# Mutating a minibinder against a DNA polymerase V subunit

The target is the autoproteolytic subunit of bacterial translesion error-prone DNA polymerase V.

Target sequence: MAIVLPFFINRVPAGFPSPAADYAKEDIDLPKELIKNPLSTFLVRADGESMIGAGINSGAILIVDRSLTAKNGSIVVACISGEFTIKRLVRTLAKWYLQPENKAFPSVLISGKDDALIWGVVTAAVNQFI

Starting binder sequence: LPLLELIKLIPVLAKAMRGVSLEDQQKALDAFFKFNQDFAEGKGDPDELLRAFYRELKKYLSEEKARKIVRAVQEYLKKRYGIDFKFVFDDEDQ

Predicted starting complex, target first:
């Protein structure tokens, strides 16, 4: 059963309030909007602070699509030395790195001495504040 | 087989693919996912599905790495589901 929610498509300012206006409204099925390939998509919960620079808070729900090809700049779920983690895939000087979005953490060279494997591409993150 | 149930194999796959290019790793993972889907949907004899998976892996990985991955999958499915595969490798069986 779909959950259809009203979507007020006019943008709401994050800074100072703007005068009220008639907001255009349409209905949205949020899972259908966010999940393009359901058979290849799974959810994981982010843990820790390594990706806060990319706007992913600890506890966020990540939508991960296994069918997508990771590209330069993709945020990915990767397995590094037996542990799953979230990193940004970066191409630098013809080499691929898994880079954190937090200066306190090191980057990992793919095909280096560490066992590093991309499992899927993060397409969306849901930060929960309650 | 749910995708999350096989998550335990991903670290083993990562270890077996040490030194493999990003592109070839991703293609090998695509082959693994297809095998899992076909196996879960009952799309053939498990031994034939595993043989097809091995053939696909060899397109991107060395024979040694492909064998390591296939053995890990065999052991997991035997331990988890009691499946005894009859598939053996051609030259150095183990």
């Amino acid at each position: 059963m779909a959950i259809v929610l009203p979507f007020f498509i006019n943008r709401v300012p994050a800074g100072f309030p703007s005068p009220a206006a008639d907001y255009a409204k349409e209905d949205i099925d949020l899972p259908k909007e966010l999940i393009k390939n359901p058979l290849s998509t799974f959810l994981v919960r982010a843990d820790g602070e390594s990706m806060i620079g990319a706007g992913i808070n600890s506890g966020a729900i990540l939508i991960v699509d296994r069918s997508l090809t990771a590209k330069n700049g993709s945020i990915v779920v990767a397995c590094i030395s037996g542990e799953f983690t979230i990193k940004r895939l970066v191409r630098t000087l013809a080499k691929w790195y898994l880079q954190p979005e937090n200066k306190a953490f090191p980057s990992v060279l793919i095909s280096g001495k560490d066992d590093a494997l991309i499992w899927g591409v993060v397409t969306a993150a849901v930060n929960q504040f309650i | 087989l749910p995708l999350l149930e096989l998550i335990k194999l991903i670290p083993v796959l990562a270890k077996a693919m040490r030194g493999v290019s990003l592109e070839d790793q991703q293609k090998a993972l695509d082959a693994f996912f297809k095998f899992n889907q076909d196996f879960a949907e009952g799309k053939g004899d498990p031994d034939e599905l595993l043989r097809a998976f091995y053939r696909e892996l060899k397109k991107y990985l060395s024979e040694e790495k492909a064998r390591k991955i296939v053995r890990a999958v065999q052991e997991y499915l035997k331990k988890r589901y009691g499946i005894d595969f009859k598939f053996v490798f051609d030259d150095e069986d183990q």

All structures and binding effects described here are computed predictions, and none has been measured.

## Design 1

The starting binder, our first parent sequence, receives Q to E at position 37 in helix 2 and Y to F at position 60 in helix 3. Neither original residue touches the target consistently.

These mutations leave predicted binding about where it was. Neither new residue makes a lasting contact, which probably explains the result, and the parent sequence stays unchanged.

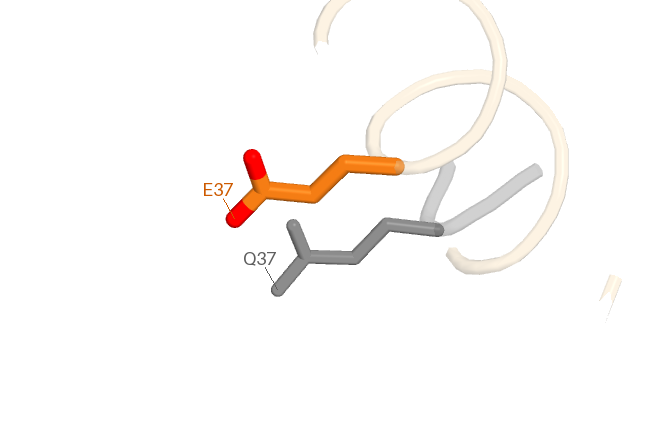
Q to E at position 37, with the old side chain gray and the new one orange; target residues, blue in close-ups, are too distant to appear. Throughout, dashed lines are the polar contacts of just the one model drawn; a bond that most other predictions lack is treated as absent in the text.

## Design 2

Helix 2 takes Q to L at position 25 and L to Q at position 29. Both original residues rest against target L117.

The variant is predicted to bind far less favorably than the parent sequence and is discarded. It cannot be placed reliably on the target. Swapping polar and nonpolar side chains may disturb the fit around L117.

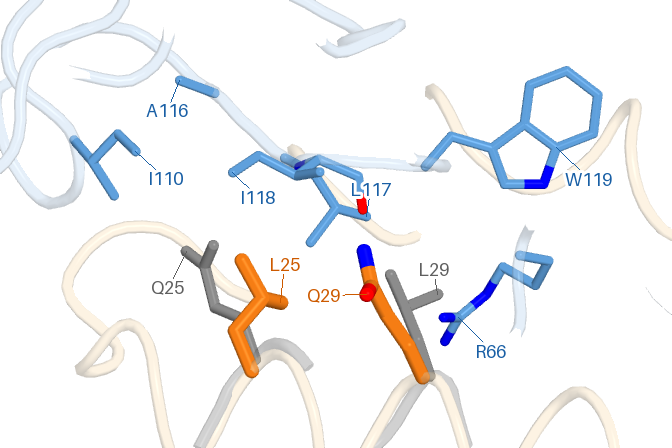
Q to L at position 25 and L to Q at position 29, overlaid on the parent pose near target A116, L117 and W119.

## Design 3

The loop after helix 1 takes R to Y at position 18 and S to L at position 21. R18 forms a salt bridge with target D115 and a hydrogen bond to the target K113 backbone, while S21 grazes target S111.

Predicted binding deteriorates, and both mutations are dropped. No dependable pose emerges, but losing the charge pair is a plausible cause.

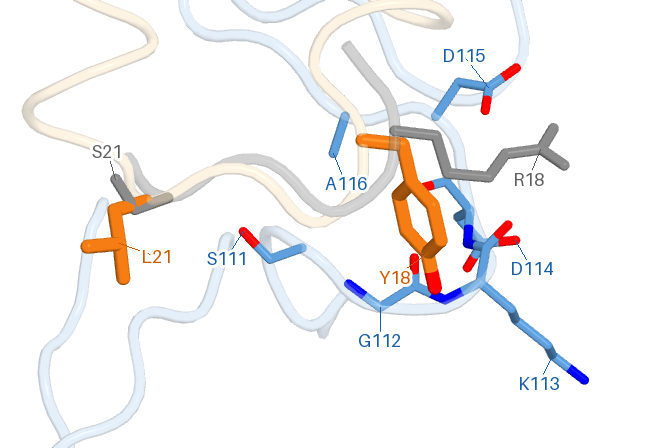
R to Y at position 18 and S to L at position 21, overlaid on the parent pose near target S111, K113 and D115.

## Design 4

The mutations are V to I at loop position 20 and Q to E at position 26 in helix 2. The V20 backbone hydrogen-bonds to target S111, and Q26 brushes target R66, T69 and A70.

Their computed effect is to weaken binding, so neither is kept. The binder's placement becomes uncertain, leaving no contacts to explain the loss.

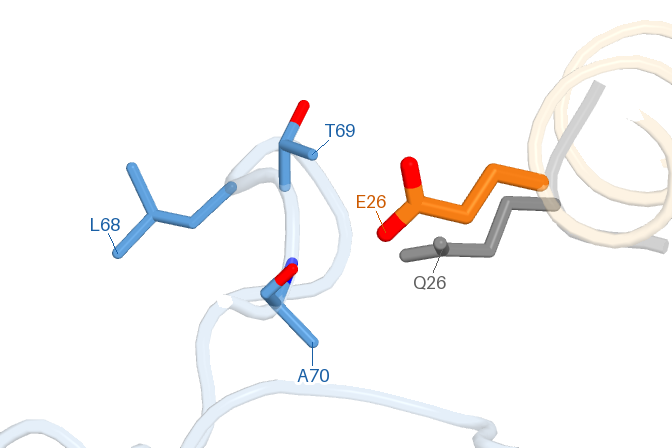
Q to E at position 26, overlaid on the parent pose near target L68, T69 and A70.

## Design 5

Helix 2 takes F to N at position 33 and Q to E at position 37. F33 lies against target R66, whereas Q37 has no stable partner.

Set against the parent sequence, the variant has far superior predicted binding and replaces it. N33 hydrogen-bonds to both the backbone and side chain of target R66. Binder L6 also gains contact with R66, and binder L29 with target W119. An amide can make bonds that a phenyl ring cannot, which may explain the gain. E37 still has no stable partner, although neither mutation is tested alone.

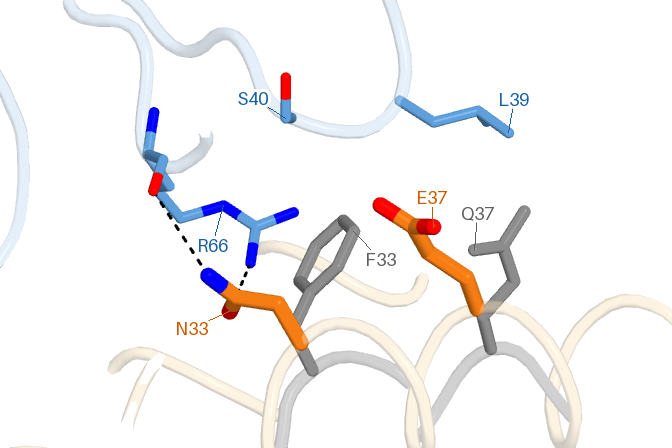
F to N at position 33 and Q to E at position 37, with target L39, S40 and R66.

## Design 6

Helix 1 takes P to V at position 11 and A to W at position 14. P11 touches target C79 and F84, and A14 touches target L117.

The result is a large loss of predicted affinity, and the pair is rejected. No reliable pose is found. Tryptophan may be too bulky for the alanine site, or replacing proline may reshape the helix.

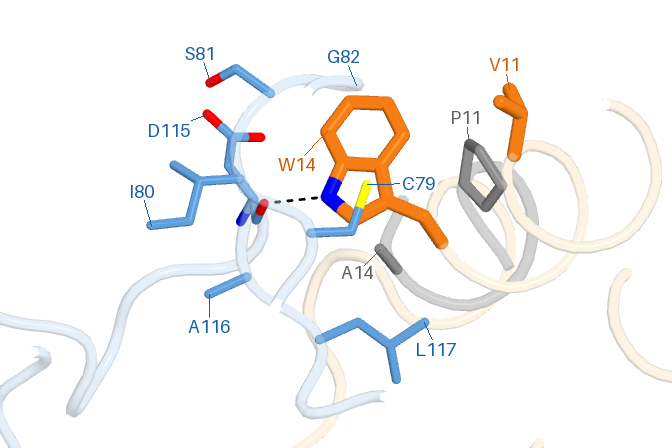
P to V at position 11 and A to W at position 14, with target C79, D115 and L117.

## Design 7

This design combines I to V at position 10 in helix 1 with Q to F at position 25. I10 sits against target C79, F84 and W119. Q25 touches target L117 and, in this parent, hydrogen-bonds to the target A116 backbone.

Placed in the parent sequence, the pair shifts predicted binding sharply for the worse and is dropped. The complex cannot be modelled with confidence. Phenylalanine cannot supply glutamine's hydrogen bond, and valine offers less packing surface, so both may contribute.

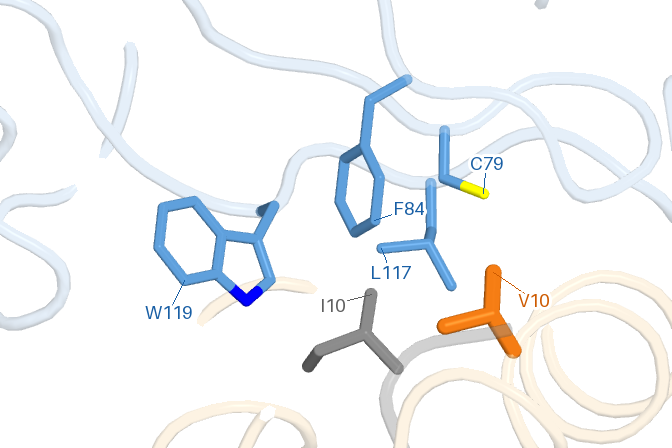
I to V at position 10, with target C79, F84, L117 and W119.

## Design 8

The single mutation is N to D at position 36 in helix 2, where N36 makes no persistent target contact.

The variant is predicted to bind more favorably and becomes the parent sequence. D36 forms a salt bridge with target R66. Binder I10 and Q26 gain contacts with target L117 and A70, respectively, while binder M17 leaves L117. Because aspartate and asparagine are similar in size, the added negative charge is the likely benefit.

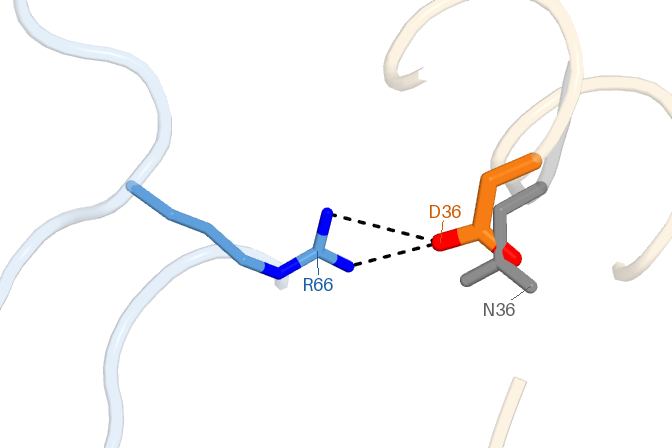
N to D at position 36, with target R66.

## Design 9

R to Y at position 18 now appears alone. This loop arginine leans on target K113 and forms a salt bridge with target D115.

Predicted binding deteriorates greatly, so R18 stays. Tyrosine's contacts cannot be assigned reliably, but both designs containing it fare poorly, suggesting that target D115 needs its positive partner.

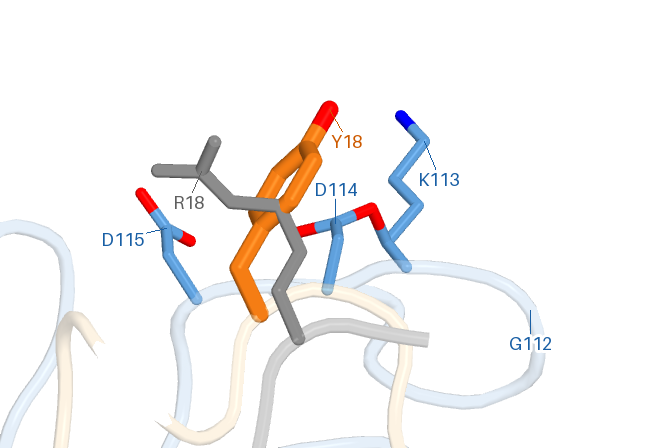
R to Y at position 18, with target G112, K113, D114 and D115.

## Design 10

The mutations are I to Q at position 7 in helix 1 and L to M at position 29 in helix 2. I7 touches target F84 and W119, and L29 also touches W119.

Their computed effect is to strengthen binding, and both enter the parent sequence. Q7 retains only target F84, while M29 settles against target L117. Binder M17 regains L117 and binder L22 meets target I110, but binder L6 loses target W119 and binder I10 loses target C79 and L117. Flexible methionine may help the helices reseat, though the two mutations cannot be credited separately.

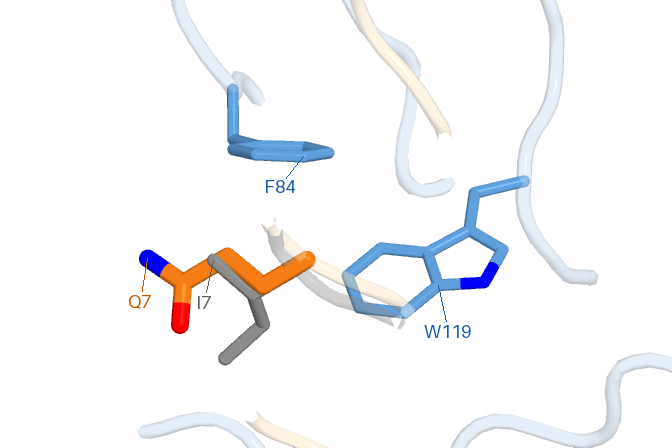
I to Q at position 7, with target F84 and W119.

## Design 11

I to V at position 10 is tested alone. Here I10 rests on target F84 and W119.

Compared with the parent sequence, the variant's predicted binding is inferior, so I10 stays. V10 keeps both aromatic partners, and binder Q26 gains contact with target A70. These contacts do not explain the loss, but valine, one carbon smaller, may fill the site less snugly.

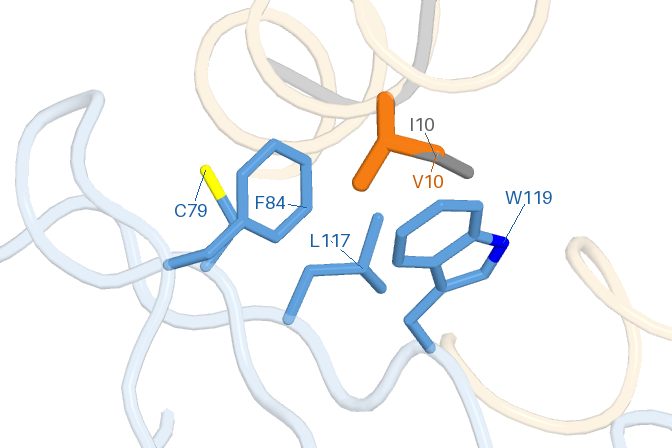
I to V at position 10, beside target C79, F84, L117 and W119.

## Design 12

This design pairs P to Y at position 2, in the N-terminal loop, with Q to R at position 25. P2 has no regular target contact, while Q25 bonds to the target A116 backbone and touches target L117.

The variant gives a large predicted affinity loss and is rejected. Y2 only skims target R66. R25 hydrogen-bonds to the backbones of target K113 and A116 and lies against D114 instead of L117. Among other shifts, binder P11, K15 and R18 lose their packing against target F84, D115 and K113, respectively. Arginine may be displacing its neighbors.

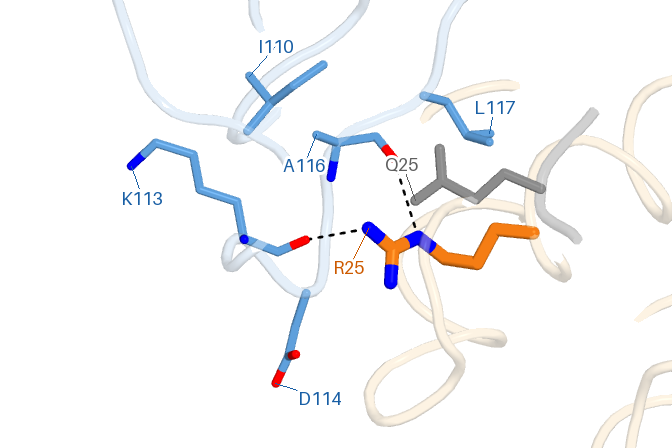
Q to R at position 25, with target K113, D114, A116 and L117.

## Design 13

Q to R at position 25 is made alone, replacing the glutamine that meets target A116 and L117.

In the parent sequence, this mutation shifts predicted binding very unfavorably and is dropped. R25 bonds to the backbones of target K113, D114 and A116, and binder Q26 to that of target I118. Yet position 25 leaves L117, and binder K15, R18 and L22 lose packing against target D115, K113 and L89, respectively. The added hydrogen bonds apparently cannot repay the disturbed packing.

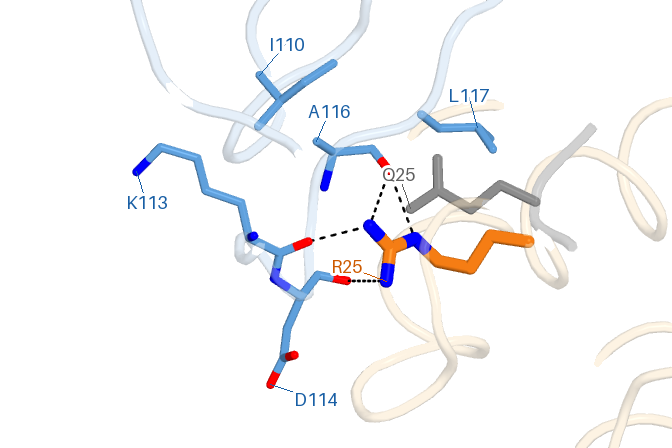
Q to R at position 25, beside target I110, K113, D114, A116 and L117.

## Design 14

I to M at position 10 accompanies Q to R at position 25. I10 contacts target F84 and W119, and Q25 contacts target A116 and L117.

The variant is expected to bind far less favorably than the parent sequence and is set aside. M10 adds target L117 to its partners. R25 bonds to the target K113 and A116 backbones and touches both D114 and L117. Binder P11, K15 and R18 again lose packing, so retaining L117 does not seem enough to accommodate arginine.

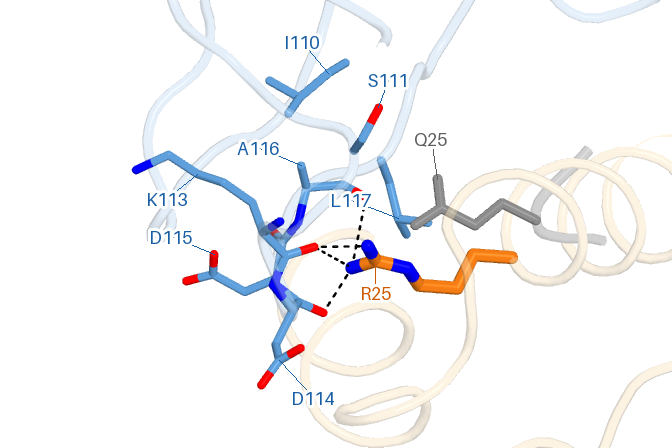
Q to R at position 25, with target K113, D114, D115, A116 and L117.

## Design 15

The mutations are G to T at loop position 19 and L to N at position 22 in helix 2. G19 lightly contacts target S111 and G112, while L22 nestles among target L89, W96 and I110.

Predicted binding deteriorates severely, and neither is kept. No trustworthy pose emerges. Asparagine probably suits this hydrophobic patch poorly, and threonine may restrict a loop that relies on glycine's flexibility.

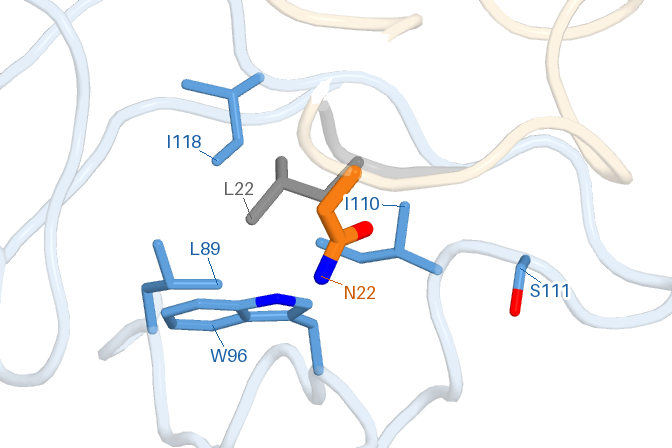
L to N at position 22, overlaid on the parent pose near target L89, W96 and I110.

## Design 16

Helix 2 takes Q to R at position 25 and A to S at position 28. Q25 engages target A116 and L117, while A28 makes no sustained contact.

Their computed effect is to weaken binding greatly, so the parent sequence stands. S28 finds no stable partner, and R25 bonds to the target K113 and A116 backbones and touches D114. Binder Q26 gains target I118, but binder K15 and R18 lose packing as in every R25 variant, again suggesting crowding.

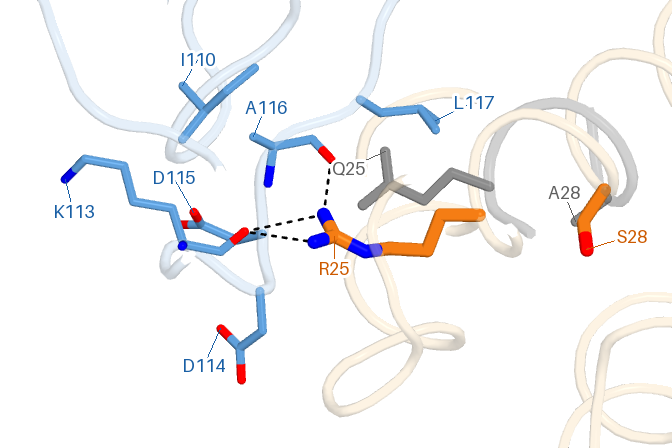
Q to R at position 25 and A to S at position 28, with target K113, D114, A116 and L117.

## The best design and what the target favors

Design 10 is the best overall, with far better predicted binding than the start. It carries I to Q at position 7, L to M at position 29, F to N at position 33, N to D at position 36 and Q to E at position 37.

Final sequence: LPLLELQKLIPVLAKAMRGVSLEDQQKAMDAFNKFDEDFAEGKGDPDELLRAFYRELKKYLSEEKARKIVRAVQEYLKKRYGIDFKFVFDDEDQ

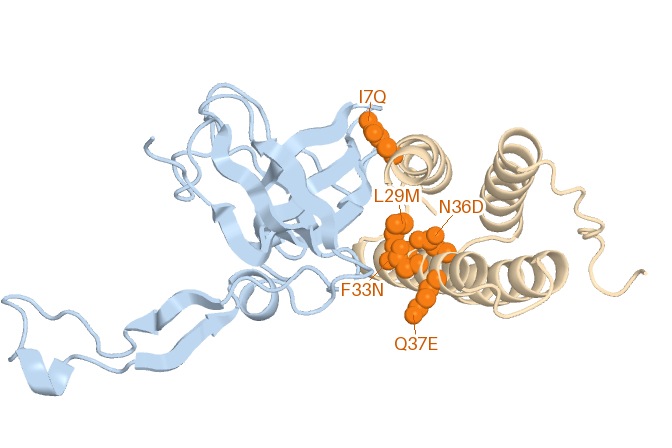
The final complex, with the target pale blue, the binder pale orange and side chains that differ from the start as orange spheres.

The predictions favor mostly nonpolar side chains against the target's strands. Binder L3, I10 and P11 cover target F42, C79, F84 and W119, with binder Q7 also on F84. Binder A14, M17 and M29 surround target L117, and binder L22 meets target L89, W96 and I110.

Around this core, they favor well-matched polar groups: a small amide at binder position 33 and an acid at 36 for target R66, arginine at 18 for target D115, and glutamine at 25 for the target A116 backbone.

They disfavor valine at binder position 10, tyrosine at 18 and arginine at 25, each tested alone. Nonpolar residues at 25, bulk at 14 and a polar residue at 22 also look unfavorable, although that evidence comes only from paired mutations.